Client: What chemical problem does this site pose? The target is a barstar (barnase inhibitor) domain-containing protein from Hymenobacter, and the binder is a nanobody.

Target sequence: MALDVYWKNYQTASKLGSIEIDTPLENLLYDFGQQVGFPVDPYGSTRLYPTQWERLIVMADSSGFPTQQLRHIQAAIPADQPQGILILEGD

Starting nanobody: QVQLQESGGGLVQAGGSLRLSCAASGRSISTYNLGWFRQAPGKEREFVAAVTAKKGRTYNADSVKGRFTISRDNAKNTVSLQMNSLKPEDTAVYYCAATLSRRQFDDDADYWGQGTQVTVSS

Consultant: It mixes greasy rings with opposite charges. The target presents Tyr30, Phe38, Pro39 and Tyr43 alongside acidic Asp41 and basic Arg47, so a binder must cover hydrophobic surface while accommodating both charges. Numbering is sequential along each chain, with no antibody scheme. All structures and outcomes here are computed, with a model's assessment of the interface standing in for an assay. Each round is compared with the template, the best design so far.

Client: In the binder's CDR3, Arg103 sits near the like charge of target Arg47. Is the target predicted to be bound less tightly after Arg103→Ser?

Consultant: Yes, much less tightly, and no reliable pose emerges. Removing a repulsion sounds attractive, but the long side chain may provide something serine cannot.

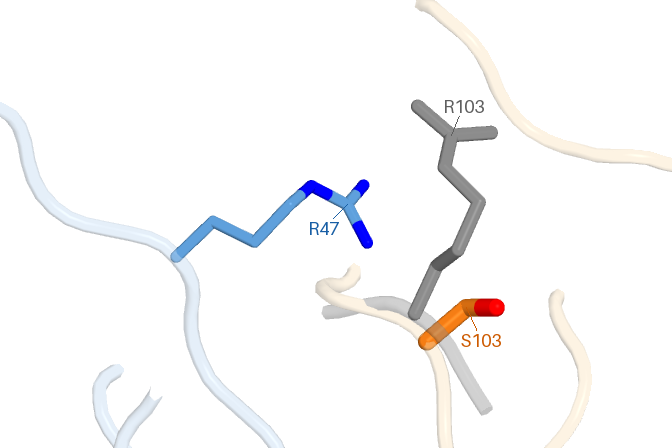
Arg103→Ser near target Arg47, with the old side chain gray, the new one orange and target residues blue. Each close-up shows one of several predicted models, with close polar atoms joined by dashes; the text goes by what most predictions agree on, which may be fewer bonds.

Client: Tyr59 in CDR2 rests on target Tyr30, Pro39 and Asp41, hydrogen bonding to the last. How would you classify the predicted effect of Tyr59→Trp on affinity?

Consultant: Neutral, so the template stays. Tryptophan covers the same residues without the hydrogen bond, while binder Arg57 gains a salt bridge to Asp41 and binder Arg103 settles against Arg47. These shifts may offset each other.

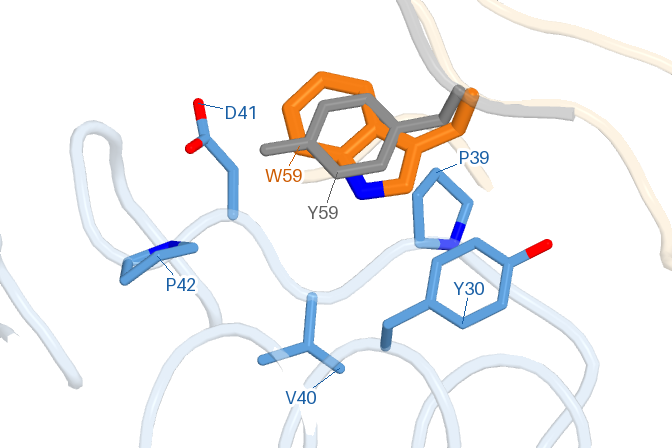
Tyr59→Trp beside target Tyr30, Pro39 and Asp41.

Client: The template's Arg57, also in CDR2, lies against target Tyr43. Does Arg57→Gln help, hurt or do neither?

Consultant: It hurts predicted binding badly, leaving no trustworthy pose. Glutamine is shorter and uncharged, probably a poor partner for an aromatic ring with an acid nearby.

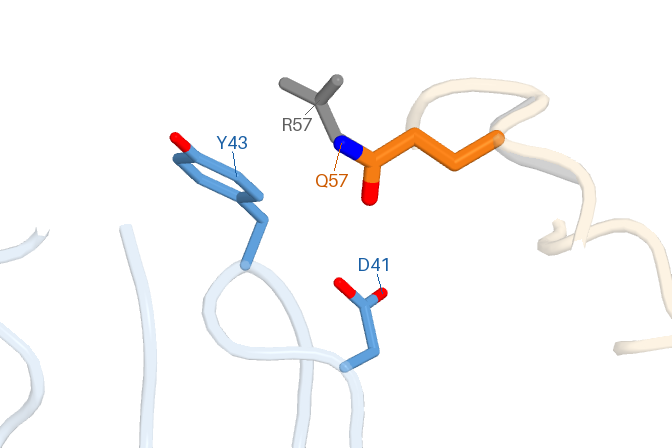
Arg57→Gln laid onto the template's pose, near target Asp41 and Tyr43.

Client: Lys54 in CDR2 only grazes target Tyr43 and Asp91. Would the Lys54→Arg variant be preferred over the template?

Consultant: No, the template is predicted to bind better, and the variant's placement is uncertain. The charge is conserved, and such faint contacts don't explain the loss.

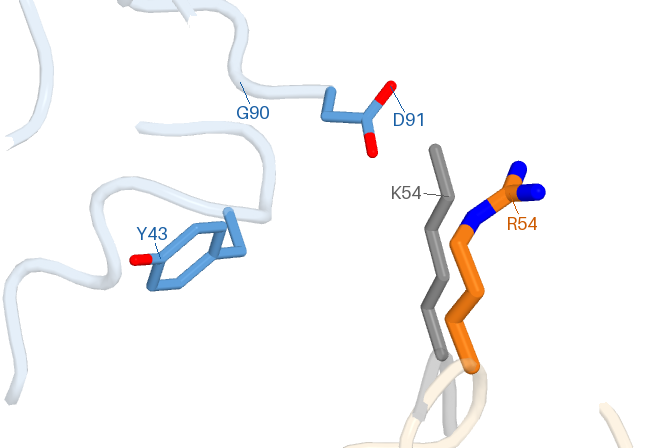
Lys54→Arg laid onto the template's pose, near target Tyr43 and Asp91.

Client: Arg57 contacts target Tyr43, and Asp106 in CDR3 contacts target Phe38. True or false: with Arg57→Gly + Asp106→Glu, predicted binding falls below the template's.

Consultant: True, far below, with no dependable pose. Losing the arginine could be enough, given the glutamine result, so the longer acid cannot be judged separately.

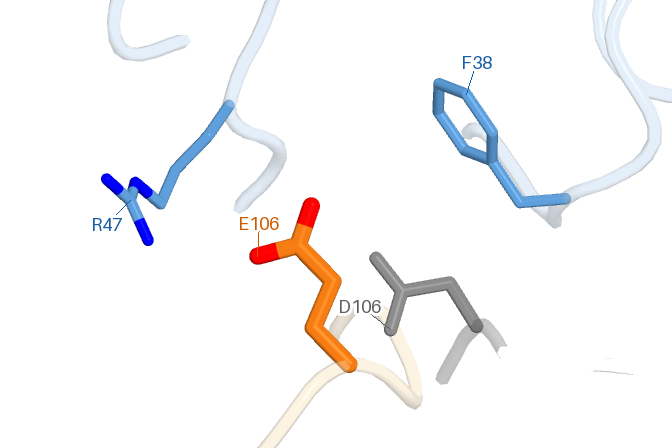
Asp106→Glu near target Phe38 and Arg47.

Client: Ala50 in CDR2 just brushes target Pro39. Is predicted binding gained or reduced with Ala50→Trp?

Consultant: Reduced, and the model cannot place the binder with confidence. Tryptophan often stacks well on proline, but binder Phe47 and Tyr59 already flank this one, perhaps leaving no room.

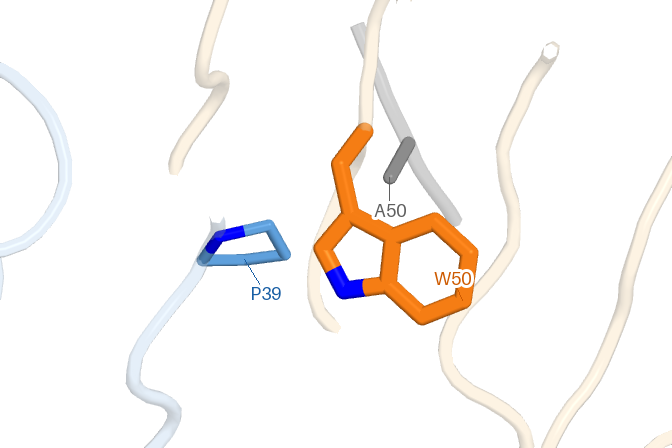
Ala50→Trp beside target Pro39.

Client: Tyr59 covers target Tyr30, Pro39 and Asp41, while Asp106 meets target Phe38. Should we expect looser binding after Tyr59→Arg + Asp106→Gly?

Consultant: Yes, far looser in the prediction, with no settled pose. Arginine might pair with Asp41, but the ring is gone, and glycine may loosen CDR3. Either change could be responsible.

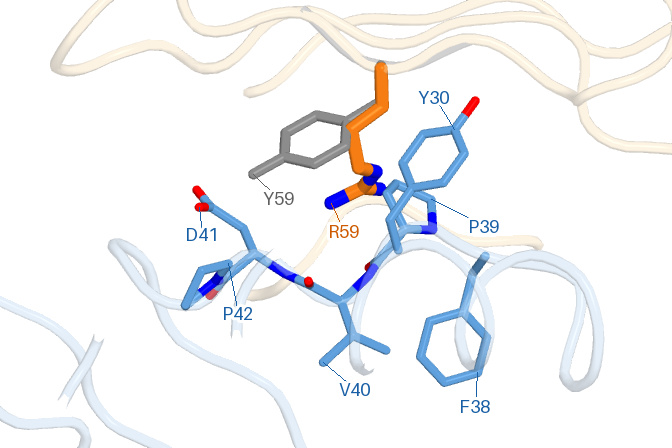
Tyr59→Arg laid onto the template's pose, near target Tyr30, Pro39 and Asp41.

Client: Back to Arg57, against target Tyr43. Is Arg57→Lys enhancing, neutral or detrimental for modelled affinity?

Consultant: Strongly detrimental, and no credible pose is found. Positive charge alone seems insufficient. Arginine's flat guanidinium group can lie against a ring and donate several hydrogen bonds, which lysine imitates poorly.

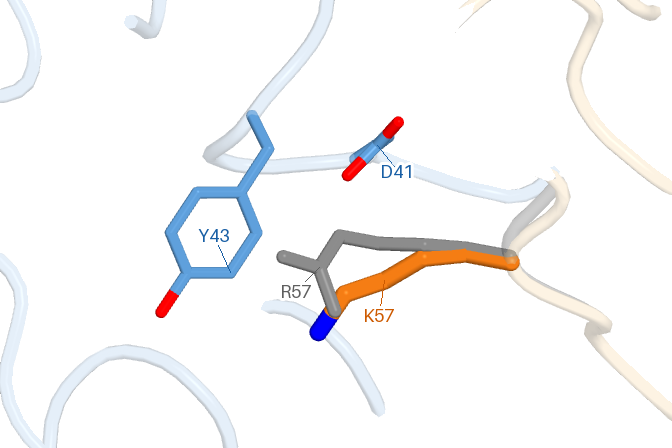
Arg57→Lys laid onto the template's pose, near target Asp41 and Tyr43.

Client: Lys55 in CDR2 skims target Tyr43, and Asp106 leans on target Phe38. How do you rate Lys55→Ile + Asp106→Pro?

Consultant: The pair hurts predicted binding severely, and the pose is unresolved. Proline may distort CDR3, though the lost lysine could also matter.

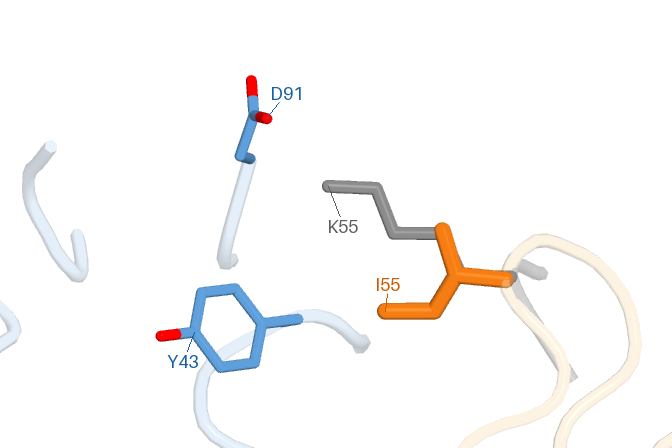
Lys55→Ile laid onto the template's pose, near target Tyr43 and Asp91.

Client: Tyr59 hydrogen bonds to target Asp41 and covers Tyr30 and Pro39; Phe105 in CDR3 lightly touches target Phe38 and Pro39. Would Tyr59→Phe + Phe105→His be preferred?

Consultant: No, the template is predicted to bind far better, and the variant lacks a reliable pose. Tryptophan managed without that hydrogen bond, which casts suspicion on the more polar residue at 105, but neither change is isolated.

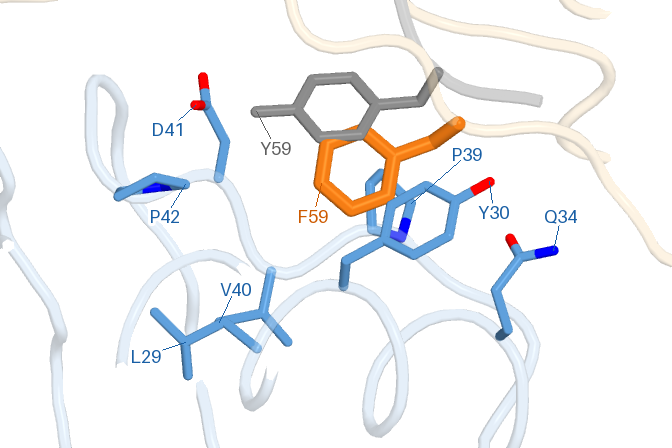
Tyr59→Phe near target Tyr30, Pro39 and Asp41.

Client: Arg102 in CDR3 makes a backbone hydrogen bond with target Ser45. True or false: with Arg102→Asn, the binder no longer binds as well.

Consultant: False; it is predicted to bind better and becomes the template. Asn102 only grazes Ser45 and Arg47, but binder Arg57 now forms a salt bridge with Asp41, and binder Arg103 rests on Arg47. Less positive charge near Arg47 may let the loop settle.

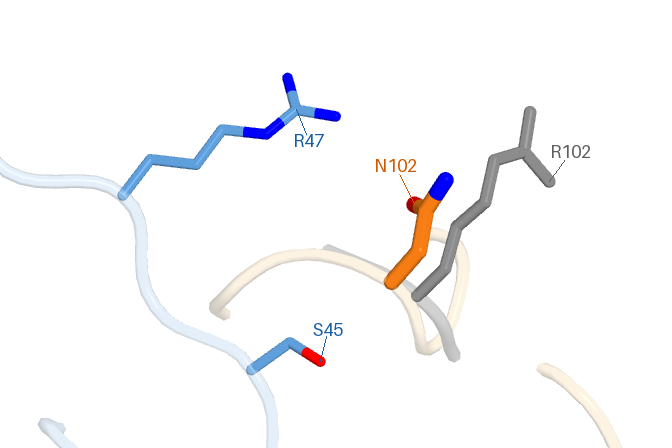
Arg102→Asn near target Ser45 and Arg47.

Client: Arg103 now lies against target Arg47 despite their like charges, and Phe105 brushes target Phe38 and Pro39. Is binding gained or reduced with Arg103→Lys + Phe105→Leu?

Consultant: Gained, by the prediction, and both changes carry forward. Lys103 still rests on Arg47, perhaps with less repulsion, and Leu105 keeps the same light contacts. The pair preserves length at 103 and hydrophobicity at 105, but the credit cannot be divided.

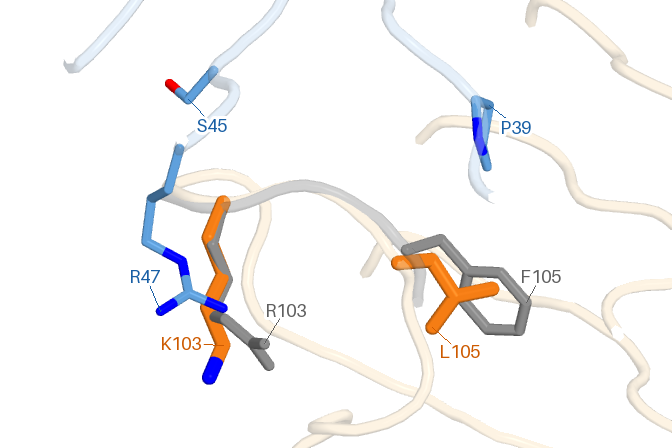
Arg103→Lys + Phe105→Leu near target Pro39, Ser45 and Arg47.

Client: Thr52 in CDR2 hardly reaches target Asp41. Tyr59 now contacts Pro39 and Asp41, keeping its hydrogen bond. Is the target bound less tightly after Thr52→Ala + Tyr59→Trp?

Consultant: No, more tightly in the model, so this becomes the template. Trp59 gives up the hydrogen bond but also reaches Tyr30, while Ala52 stays marginal. Tryptophan alone was neutral earlier, so the gain may depend on the smaller neighbor or the altered CDR3.

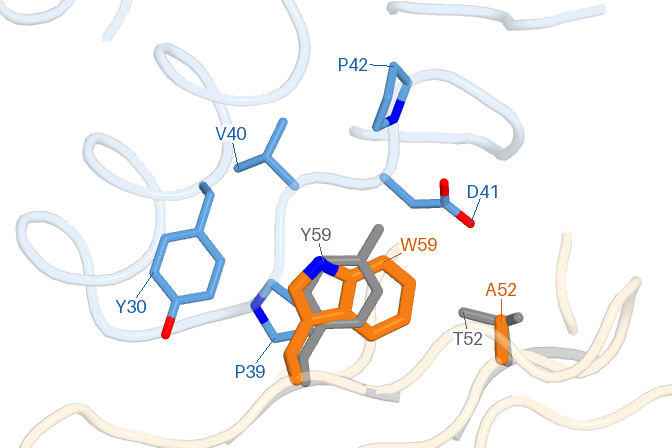
Thr52→Ala + Tyr59→Trp near target Tyr30, Pro39 and Asp41.

Client: Leu105 makes only glancing contact with target Phe38 and Pro39. How would you classify Leu105→Gln?

Consultant: Highly detrimental to predicted affinity, with no convincing pose. Those contacts hardly explain it. A hydrophobic residue here may support CDR3's own shape, which would also fit the histidine variant.

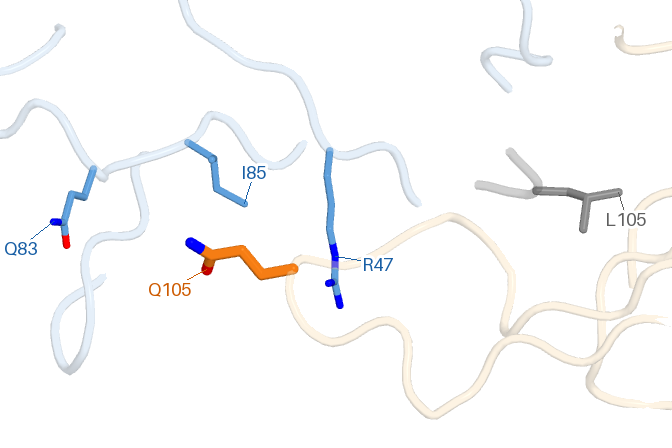
Leu105→Gln laid onto the template's pose, with target Arg47, Gln83 and Ile85.

Client: Trp59 spans target Tyr30, Pro39 and Asp41. Does Trp59→Met help, hurt or do neither?

Consultant: It hurts predicted binding greatly. Methionine keeps Pro39 and Asp41 and adds Val40 but loses Tyr30, while binder Gln104 picks up Arg47. A flexible hydrophobic chain apparently cannot replace a broad, rigid ring.

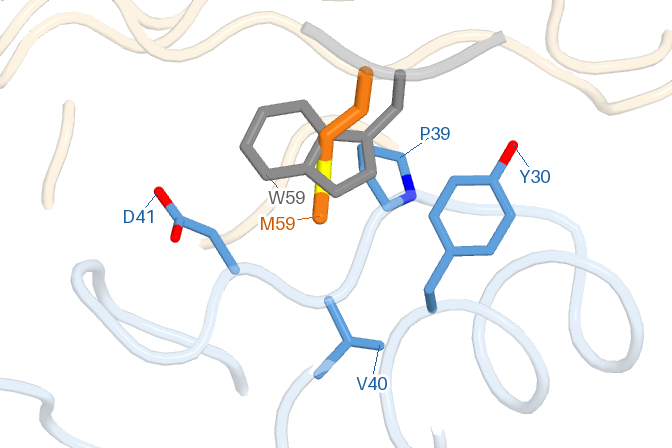
Trp59→Met beside target Tyr30, Pro39, Val40 and Asp41.

Client: Trp59 covers that same patch, and Asn102 skims target Ser45 and Arg47. Would Trp59→Tyr + Asn102→Arg be preferred over the template?

Consultant: No, the template is expected to bind better. Tyr59 regains the Asp41 hydrogen bond but misses Tyr30, and Arg102 makes only faint contact with Ser45 and Arg47. Reduced coverage and restored positive charge could each contribute.

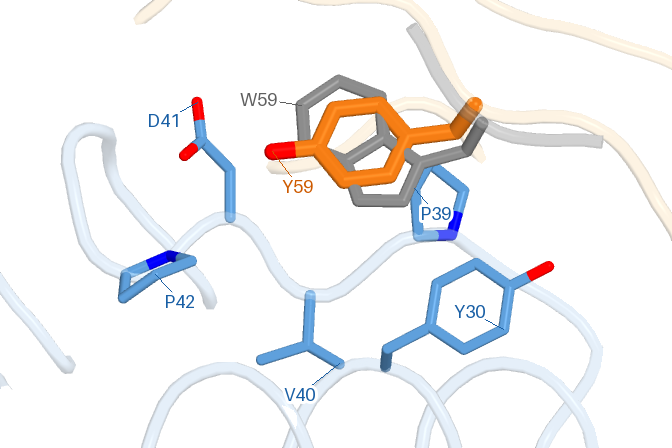
Trp59→Tyr near target Tyr30, Pro39 and Asp41.

Client: Arg57 lies against target Tyr43 and Asp41, forming the salt bridge, while Ser101 in CDR3 grazes target Ser45. True or false: Arg57→Asn + Ser101→Gln weakens predicted binding.

Consultant: True. Asn57 scarcely reaches either partner, and Gln101 remains peripheral, though binder Gln104 gains contact with Arg47. Losing the arginine is the likelier cause, in keeping with its other replacements.

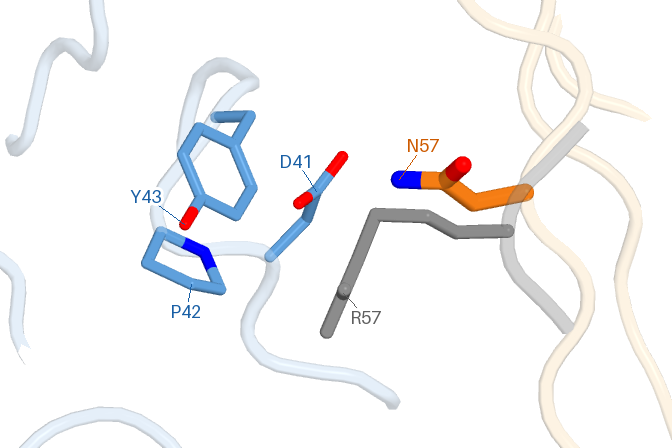
Arg57→Asn near target Asp41 and Tyr43.

Client: Lys103 rests on target Arg47, close to its charge, and Asp106 on target Phe38. Is binding gained or reduced with Lys103→Arg + Asp106→Leu?

Consultant: Sharply reduced in the prediction, with no secure pose. Leucine looks a natural partner for Phe38, but earlier templates accommodated Arg103, so losing the aspartate is the stronger suspect. The pair leaves that unproven.

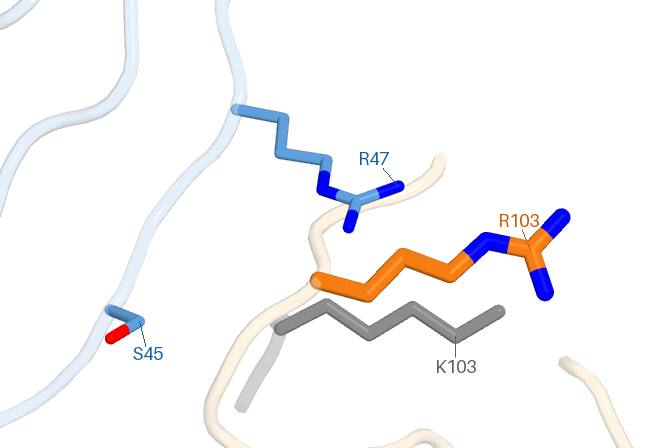
Lys103→Arg near target Ser45 and Arg47.

Client: Which design comes out best?

Consultant: The one carrying Thr52→Ala + Tyr59→Trp + Arg102→Asn + Arg103→Lys + Phe105→Leu. It is predicted to bind far better than the start, with moderate confidence in the modelled interface.

Its sequence: QVQLQESGGGLVQAGGSLRLSCAASGRSISTYNLGWFRQAPGKEREFVAAVAAKKGRTWNADSVKGRFTISRDNAKNTVSLQMNSLKPEDTAVYYCAATLSNKQLDDDADYWGQGTQVTVSS

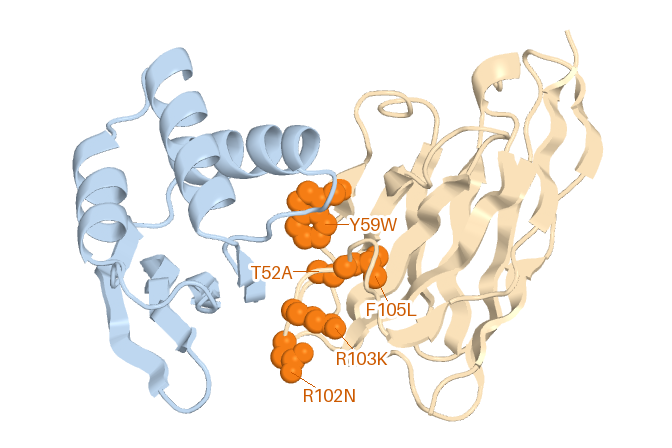
The whole final complex, with the target pale blue, the binder pale orange and side chains that differ from the start as orange spheres.

Client: So what does this target want from a binder?

Consultant: In CDR2, the predictions favor arginine at 57, pairing with target Asp41 and lying against Tyr43, and a broad aromatic at 59 over target Tyr30 and Pro39, here tryptophan accompanied by Ala52. In CDR3 they favor neutral asparagine at 102, a long side chain such as lysine at 103 against target Arg47, and a hydrophobic residue at 105. Asp106, on target Phe38, seems worth keeping, although it was never changed alone.

Other modelled contacts come from positions left unvaried. Binder Gln104 rests on target Phe38 and Thr46 and hydrogen bonds to the backbone of Ser45 and Arg47. In the framework, Phe47 covers target Pro39, while Asn60 and Asp62 make backbone hydrogen bonds to the target helix bearing Tyr30 and Gln34.

The predictions argue against replacing Arg57, even with lysine, dropping the ring at 59, shortening 103 to serine, making 105 polar, or putting tryptophan at 50 or arginine at 54.